Student: The target is a phage XkdN-like protein from Lachnospiraceae: MNLAEKLMKLDRDKLKEIPTGEIEIKRLSEMIGEPFIVKCKALPGARYTEITAGIIGQDGEADFSKVYYVNTLLVTEGVVEPDLGDKTVQKHFSCASPKELAEMLFYGGDMQKVADLITVLSGYGDESEKKIKN

The starting design is a 69-residue minibinder: SAAARIARRRIIMLLNLIRQGDDERKRRAAYRYLDRVEEQFPDDPRLQEFVRRARRAVEDGGKFSLSLV

The two are predicted to dock like this:
């Protein structure tokens, strides 16, 4: 059976499924007294690349000061639950955007942890980075 | 240490950028940063081995499991 024949065993709905994953944010779990589980999805490779493109400058130097901004973009586009676009939740925390809500919820290193999951789901993480534990 | 963890994460980030589309500018940035990490952490043999494996990963288009270091 050639590759094309193997591919045709998939139905359209399964092919359209986007990789998803979950991560517990232990700081938030402690605050609410029950597991706070963030659900994430992969980003399309073109979008992921567009978001990360500016980290390497024209001169061949890495600009790590851009990492937090890049991570906030990955998070705001890749988090499925909680819904960062929920206006009621944004208003409750005095936030005006999904980005501001993400910054409120994913304090300190938590932003990086969520962004790392989205990177892995998108096909670019190292296997060692999949051991994201909280 | 926290500094060593940050260095590892940055190296992985650079390798991921190479995997997204390998080019000379990305490779140069990776080699330059690897050199800096090697120089700044002379007394960390685990990080030194990580750097050596990361150099090989750059040559392999950013592919390599670093969990075995």
């Amino acid at each position: 059976m050639n590759l094309a024949e193997k591919l045709m065993k998939l139905d359209r709905d399964k092919l359209k499924e986007i990789p998803t994953g979950e991560i517990e944010i232990k700081r938030l779990s402690e605050m609410i007294g029950e597991p706070f589980i963030v659900k994430c999805k992969a980003l399309p490779g073109a979008r992921y690349t567009e978001i990360t493109a500016g980290i390497i400058g024209q001169d061949g130097e890495a600009d790590f000061s851009k990492v937090y901004y890049v991570n906030t973009l990955l998070v705001t586009e890749g988090v499925v639950e909680p819904d960062l676009g929920d206006k009621t939740v944004q208003k409750h925390f005095s936030c005006a955007s999904p980005k501001e809500l993400a910054e409120m919820l994913f304090y300190g290193g938590d932003m990086q942890k969520v962004a790392d999951l989205i990177t892995v789901l998108s096909g670019y993480g190292d296997e060692s980075e999949k051991k994201i534990k909280n | 240490s926290a500094a060593a963890r940050i260095a590892r994460r940055r190296i992985i980030m650079l390798l991921n950028l190479i995997r997204q589309g390998d080019d000379e500018r990305k490779r140069r940035a990776a080699y330059r940063y690897l050199d800096r990490v090697e120089e700044q952490f002379p007394d960390d043999p685990r990080l030194q081995e990580f750097v050596r494996r990361a150099r090989r990963a750059v040559e392999d288009g950013g592919k390599f499991s670093l969990s075995l270091v």

Where does it sit on the target?

Tutor: On the binder's first helix, M13, L14 and L17 cover a hydrophobic patch formed by target I55, I56, F64 and V67. Binder R9 pairs with target D116, while binder N16, R19 and Q20 meet the loop around target Y124. The second helix lies along the loop carrying target E61. All structures and binding effects here are computed predictions, not experimental findings. Each design is made from, and compared with, the best so far, which we call the reference.

Student: What does R19->E/Q20->I/Y33->A do to binding?

Tutor: Predicted binding is greatly reduced. In the reference, R19 hydrogen-bonds to the backbone of target G123, Y124 and G125, Q20 hydrogen-bonds to target T52, and Y33 rests against target F64. This design cannot be placed reliably on the target, so its new contacts are unknown and no single mutation can be blamed.

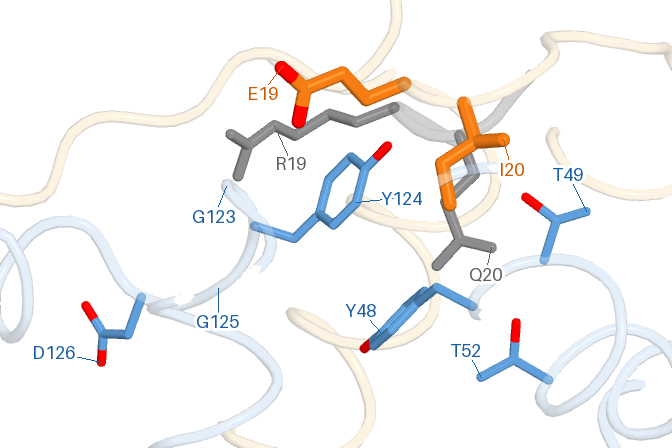
Q20->I and R19->E near target T52 and Y124, with old side chains in gray, new ones in orange and target residues in blue. Throughout, dashed lines are the polar contacts of just the one model drawn; only those that persist from model to model count as bonds in the text.

Student: Does A29->L/Y33->R outperform the reference?

Tutor: No, it is predicted to underperform. A29 fits against target I56 and E61, with a backbone hydrogen bond to target G60, whereas leucine keeps only the E61 contact. R33 still touches target F64. Leucine may be too bulky this close to the loop, or arginine a poorer partner for an aromatic ring.

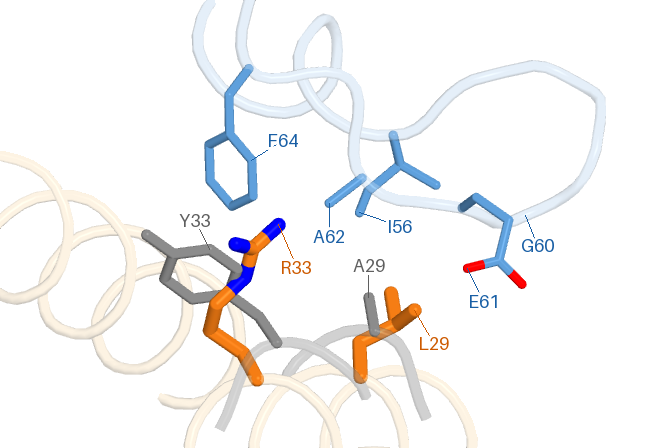
A29->L and Y33->R beside target I56, G60, E61 and F64.

Student: Would you keep R9->S/S65->H or drop it?

Tutor: Drop it; predicted binding suffers badly. Serine gives up R9's salt bridge with target D116 and its packing against target Q112. Binder S65 only grazes target D126, and histidine finds no lasting partner, so the lost arginine seems the likelier cause.

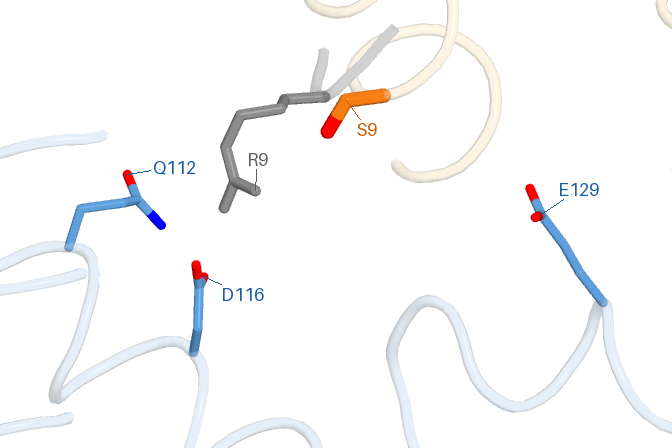
R9->S with target Q112, D116 and E129.

Student: How would you sum up R9->L/F64->S?

Tutor: Reduced binding is predicted. Leucine holds neither of R9's contacts with target Q112 and D116. The binder's own F64, in its tail loop, brushes target D126, and serine there makes no stable contact. A hydrophobic side chain at position 9 cannot replace a charge pair, which may explain the decline.

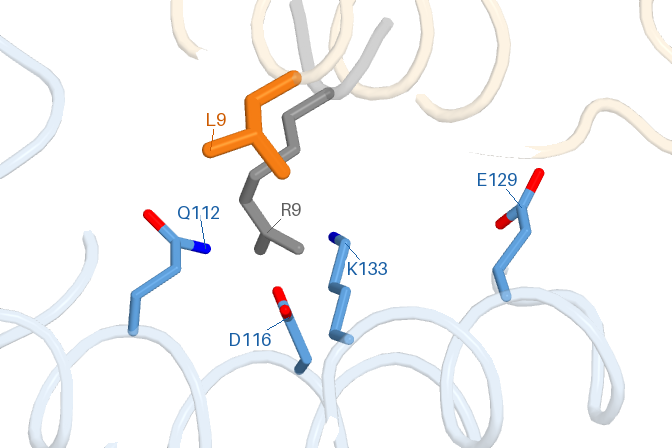
R9->L with target Q112, D116, E129 and K133.

Student: Does R9->Q/R10->F beat the reference?

Tutor: No, it falls far behind in the predictions, with no dependable binding arrangement. The mutations remove the charge facing target D116 and replace R10, which lies against target F64. Every design replacing R9 fares worse, suggesting that it matters, though each carries another mutation too.

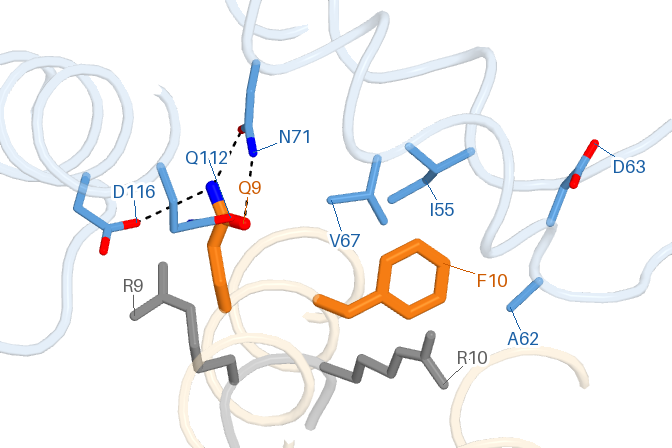
R9->Q and R10->F amid target I55, V67, Q112 and D116.

Student: Is L17->A/R25->G one to keep?

Tutor: Drop it; modelled binding suffers. L17 touches target I55 and I56, while alanine reaches only I56. Glycine loses R25's contact with target Q58 and merely skims target G60. Binder N16 and R19 also lose hydrogen bonds to target Y124 and G125, respectively. Less hydrophobic coverage and a helix loosened by glycine could both contribute.

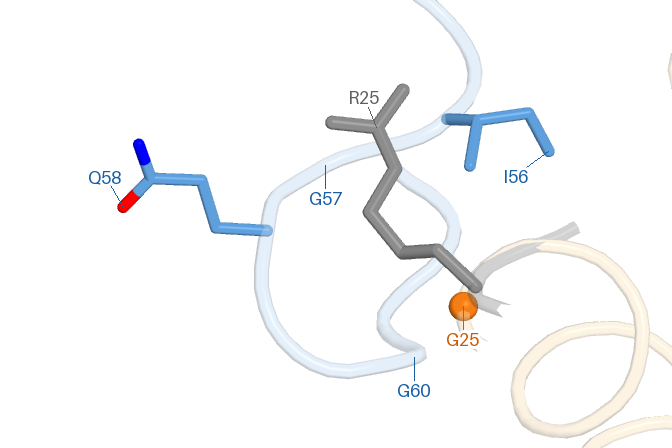
R25->G beside target I56, G57, Q58 and G60.

Student: What is the consequence of R10->L/L17->V/R32->N?

Tutor: Much weaker binding is predicted. The original residues touch target F64, I55 and I56, and R32 forms a salt bridge with target E61 and hydrogen bonds to the backbone of target D59 and G60. Shorter side chains might fail to reach these partners, but there is no trustworthy placement to confirm that.

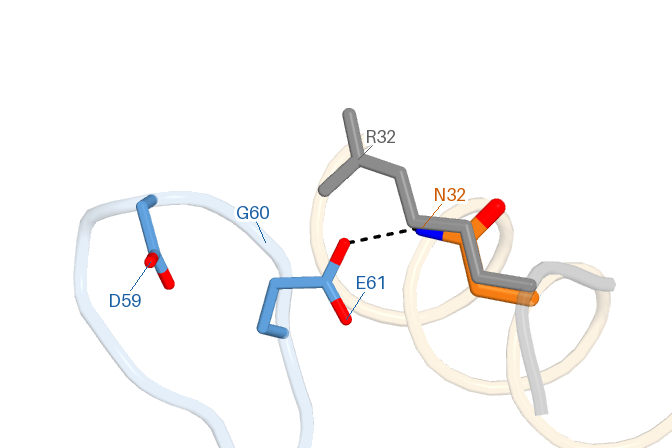
R32->N with target D59, G60 and E61.

Student: Does M13->L/Q20->S/K26->Y outperform the reference?

Tutor: Yes, it is predicted to outperform, and it becomes the reference. S20 hydrogen-bonds to target T49, replacing glutamine's bond to T52, while staying against target Y48 and Y124. Y26 lies on target A53 and I56, where lysine hardly reached I56. L13 keeps target I55 but gives up F64 and V67, and binder L17 trades target I55 for T49, T52 and A53. The smaller serine and the new ring may seat the binder better along this target helix, though neither is tested alone.

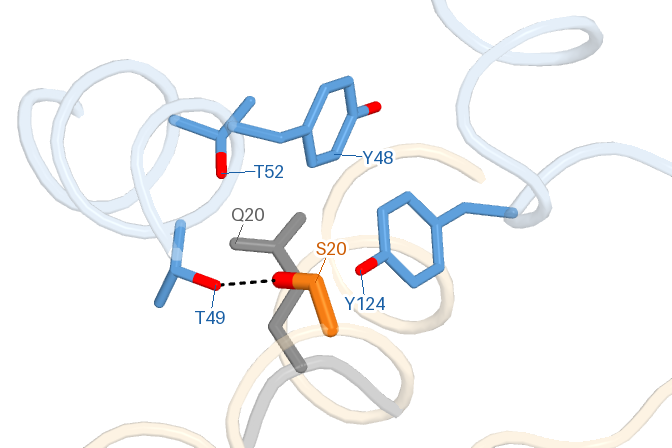
Q20->S among target Y48, T49, T52 and Y124.

Student: What does R10->H/N16->D do?

Tutor: It reduces predicted binding. Position 10 still meets target F64 and position 16 still meets target Y124, but binder R19 loses its hydrogen bond to the Y124 backbone. Both mutations make the binder less positive, which may suit this acidic site poorly.

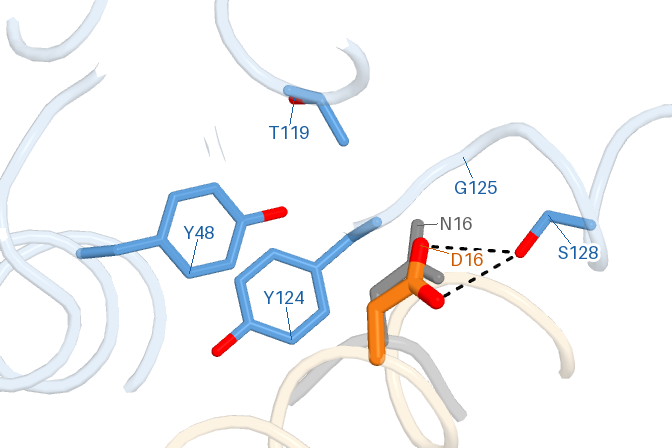
N16->D near target Y48, T119, Y124 and G125.

Student: Would you keep R19->V/R36->Y?

Tutor: Drop it; binding is expected to suffer. Valine touches target Y124 but cannot make arginine's hydrogen bonds to the backbone of target G123 and Y124. Tyrosine loses R36's salt bridge with target E61 and gains no steady contact. The effects of these losses cannot be separated here.

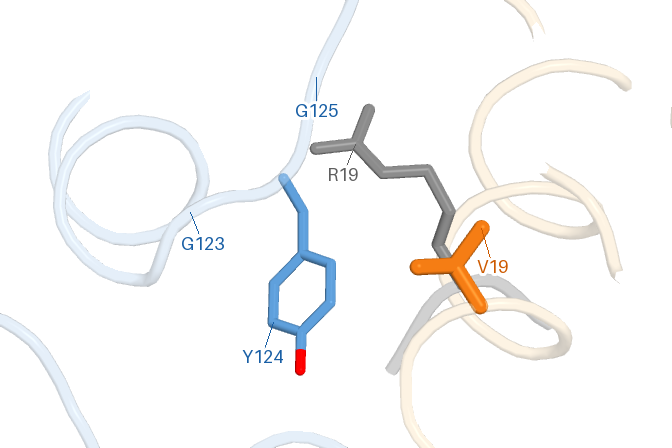
R19->V beside target G123, Y124 and G125.

Student: Does L13->M/R32->K do better than the reference?

Tutor: No, they are predicted to perform alike, so the reference stays. Methionine adds target V67 and V70 to the I55 contact, without evident benefit. Lysine preserves the salt bridge with target E61, suggesting that either positive side chain serves.

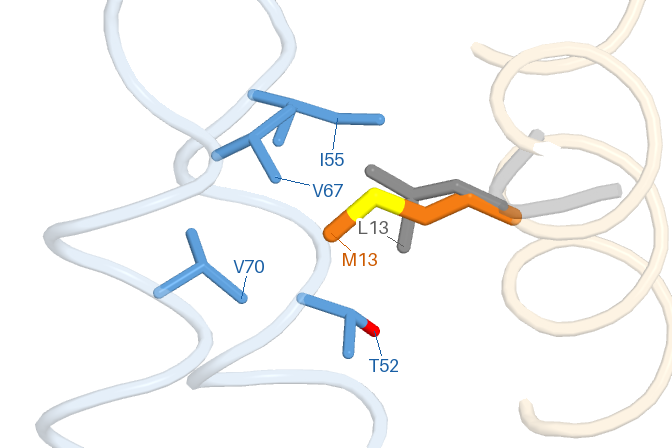
L13->M with target T52, I55, V67 and V70.

Student: Keep or drop L13->I/S65->T/S67->R?

Tutor: Either way; predicted binding hardly shifts, and the reference is unchanged. Isoleucine contacts target V67 in place of I55. T65 loses serine's faint touch on target D126, and position 67 has no lasting contact before or after. Position 13 appears tolerant of similarly sized hydrophobic residues.

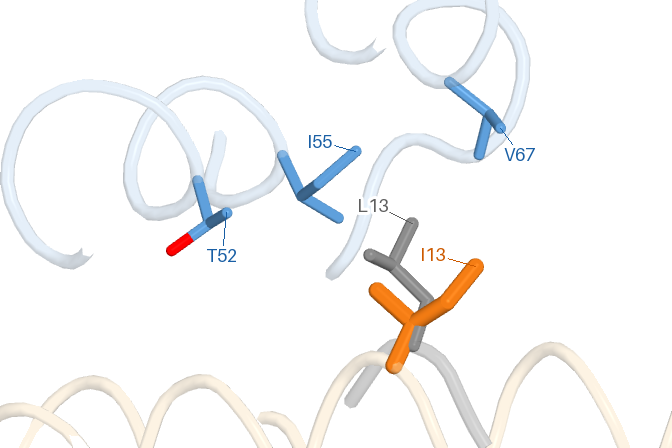
L13->I with target T52, I55 and V67.

Student: How does R19->F/G21->Y/Y26->R affect binding?

Tutor: Computed binding is reduced. F19 keeps the contact with target Y124 without arginine's hydrogen bonds, and Y21 leans on target T49, which glycine only grazed. R26 makes just glancing contacts where tyrosine sat against target A53 and I56, and binder L17 shifts from target T49 and A53 back to I55. Losing that packing along the target helix is a plausible cause.

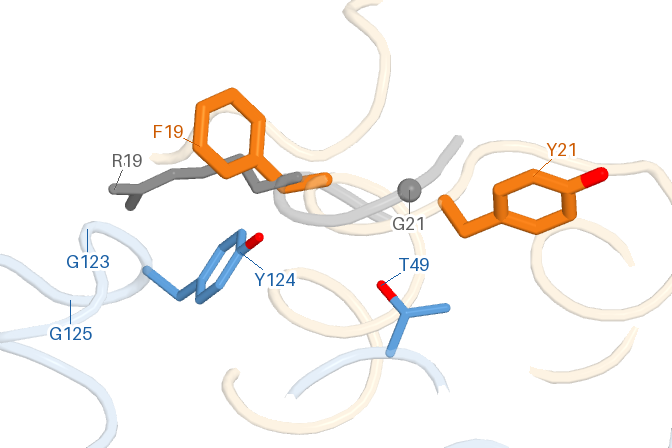
R19->F and G21->Y near target T49, G123, Y124 and G125.

Student: Does R10->Q/N16->E/A29->L outperform the reference?

Tutor: No, it is predicted to underperform by a wide margin. In the reference, R10 meets target F64, N16 meets target Y124, and A29 lightly touches target I56, G60 and A62. No reliable complex emerges to explain the result, although crowding at position 29 and a less positive binder would both fit earlier designs.

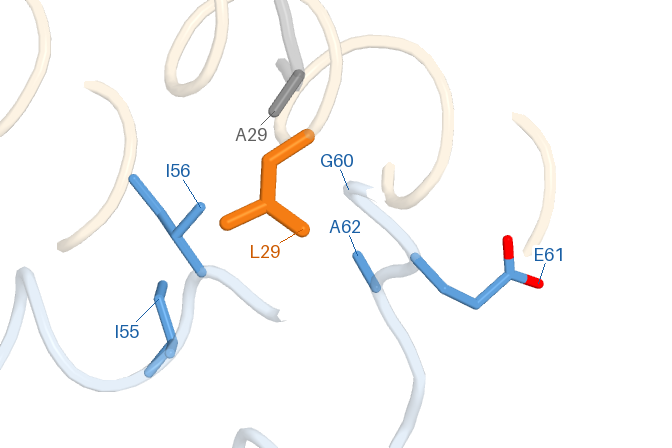
A29->L among target I55, I56, G60, E61 and A62.

Student: Would you keep R19->H/S65->N?

Tutor: Keep it; predicted binding improves, making this the reference. Histidine stays against target Y124 but loses arginine's hydrogen bonds to the target backbone, so those appear dispensable. N65 brushes target E127 and S128 as well as D126, and binder N16 gains a hydrogen bond to the backbone of target G125. That bond also appears in the poorer design containing V19, so the contacts do not fully explain the gain.

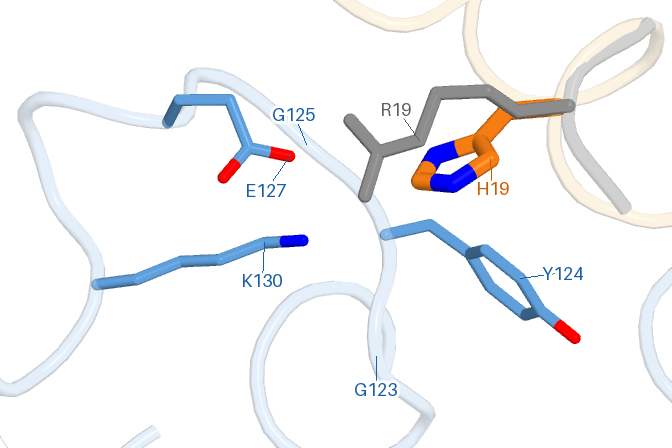
R19->H with target G123, Y124, G125, E127 and K130.

Student: What follows from D60->N/F64->Y?

Tutor: Enhanced binding is predicted, and both mutations join the reference. Binder Y64 keeps phenylalanine's packing against target G125 and D126, adds a hydrogen bond to the D126 backbone, and pairs its own backbone with that of target E127. Binder K63 now touches target E127, while binder S67 and G21 gain backbone hydrogen bonds to target D126 and T49, respectively. Tyrosine may help anchor the tail. Position 60 has no steady target contact in either form, but removing its negative charge could also help.

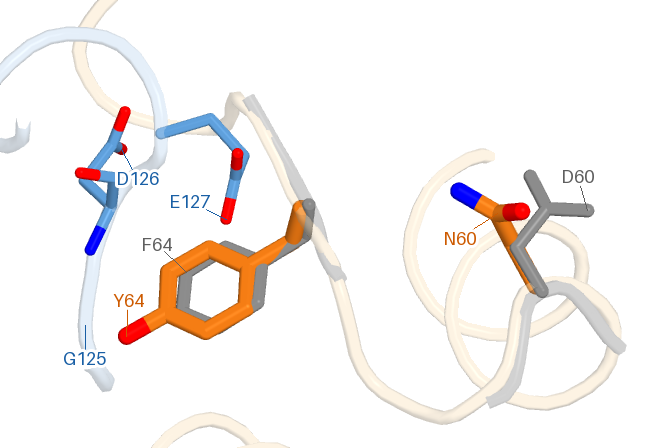
Binder F64->Y and D60->N, shown with target G125, D126 and E127.

Student: Does Y33->M/Y64->L improve on the reference?

Tutor: No, its predicted binding is far worse. L64 touches target D126 but loses tyrosine's hydrogen bonds and its contact with target G125. Binder K63 lets go of target E127, and binder G21 loses its bond to target T49. M33 still meets target F64, so the visible losses point toward the tail, though removing the ring at position 33 may also cost something.

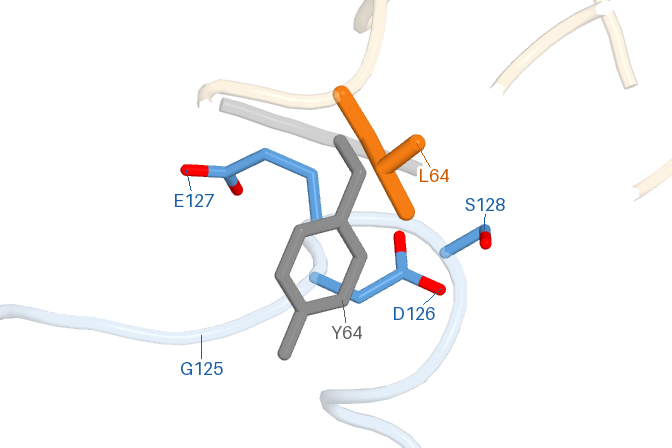
Y64->L beside target G125, D126, E127 and S128.

Student: Is R25->L/K63->Q/Y64->R worth keeping?

Tutor: Drop it; binding suffers in the model. L25 settles against target I56 and G60, which arginine only skimmed. Q63 loses the contact with target E127, and R64 exchanges tyrosine's packing and hydrogen bonds for a salt bridge with target E129. Binder L66 also loses its backbone bond to target D126. The new contacts apparently do not compensate for the tail's looser fit.

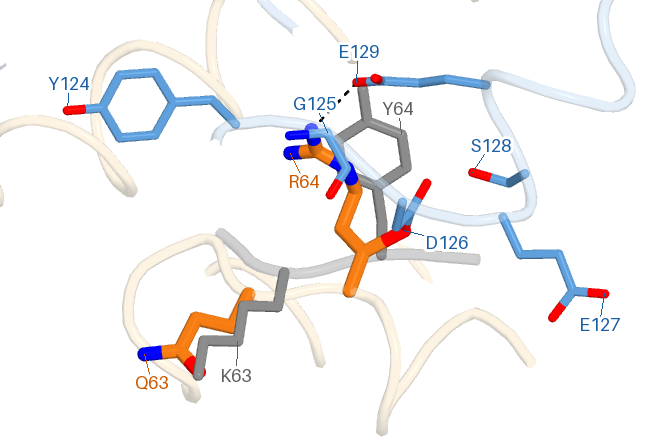
Y64->R and K63->Q along target Y124 through E129.

Student: How would you summarise R32->K/R36->K?

Tutor: Predicted binding is essentially unaltered, so the reference stands. Both lysines retain the arginines' salt bridges with target E61, suggesting that charge matters more here than the exact side chain. Binder K63 loses its contact with target E127 at no apparent cost.

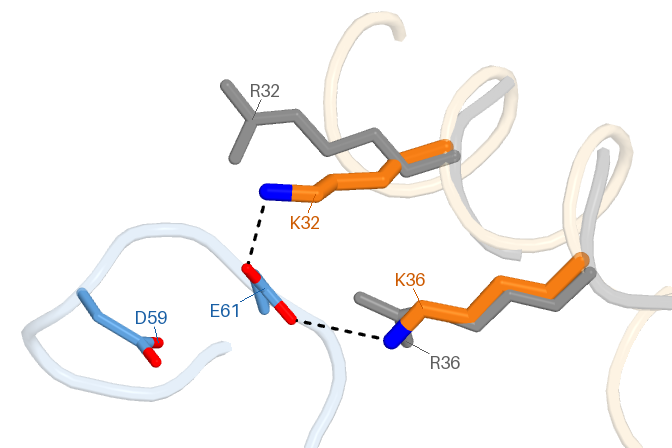
R32->K and R36->K with target D59 and E61.

Student: Which design is best overall?

Tutor: The one carrying M13->L/R19->H/Q20->S/K26->Y/D60->N/F64->Y/S65->N, which is predicted to bind far better than the start: SAAARIARRRIILLLNLIHSGDDERYRRAAYRYLDRVEEQFPDDPRLQEFVRRARRAVENGGKYNLSLV

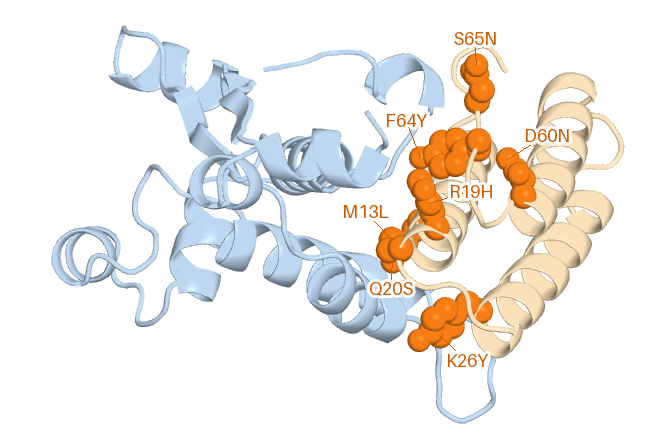
The whole final complex, with the target in pale blue, the binder in pale orange and side chains that differ from the start as orange spheres.

Student: What does this target want from a binder?

Tutor: The predictions favor a hydrophobic centre with positive charges and hydrogen bonds around it, though the mutations come in groups and individual preferences are inferred. Binder L13, L14, L17 and Y33 cover the patch around target I55, I56, F64 and V67, with methionine or isoleucine also tolerated at 13. A small polar serine at 20 and a tyrosine at 26 suit the surface around target T49 and A53.

Around that centre, they favor arginine at 9 for target D116, and arginine or lysine at 32 and 36 for target E61. The target stretch from Y124 to E127 is best met by asparagine at 16, histidine at 19 and a tyrosine at 64 that both packs and hydrogen-bonds.

They disfavor designs that remove the positive charge at 9, 10, 32 or 36, put acids at 16 or 19, shrink L17, enlarge A29 to leucine, or replace the tyrosines at 26, 33 or 64 with nonaromatic side chains.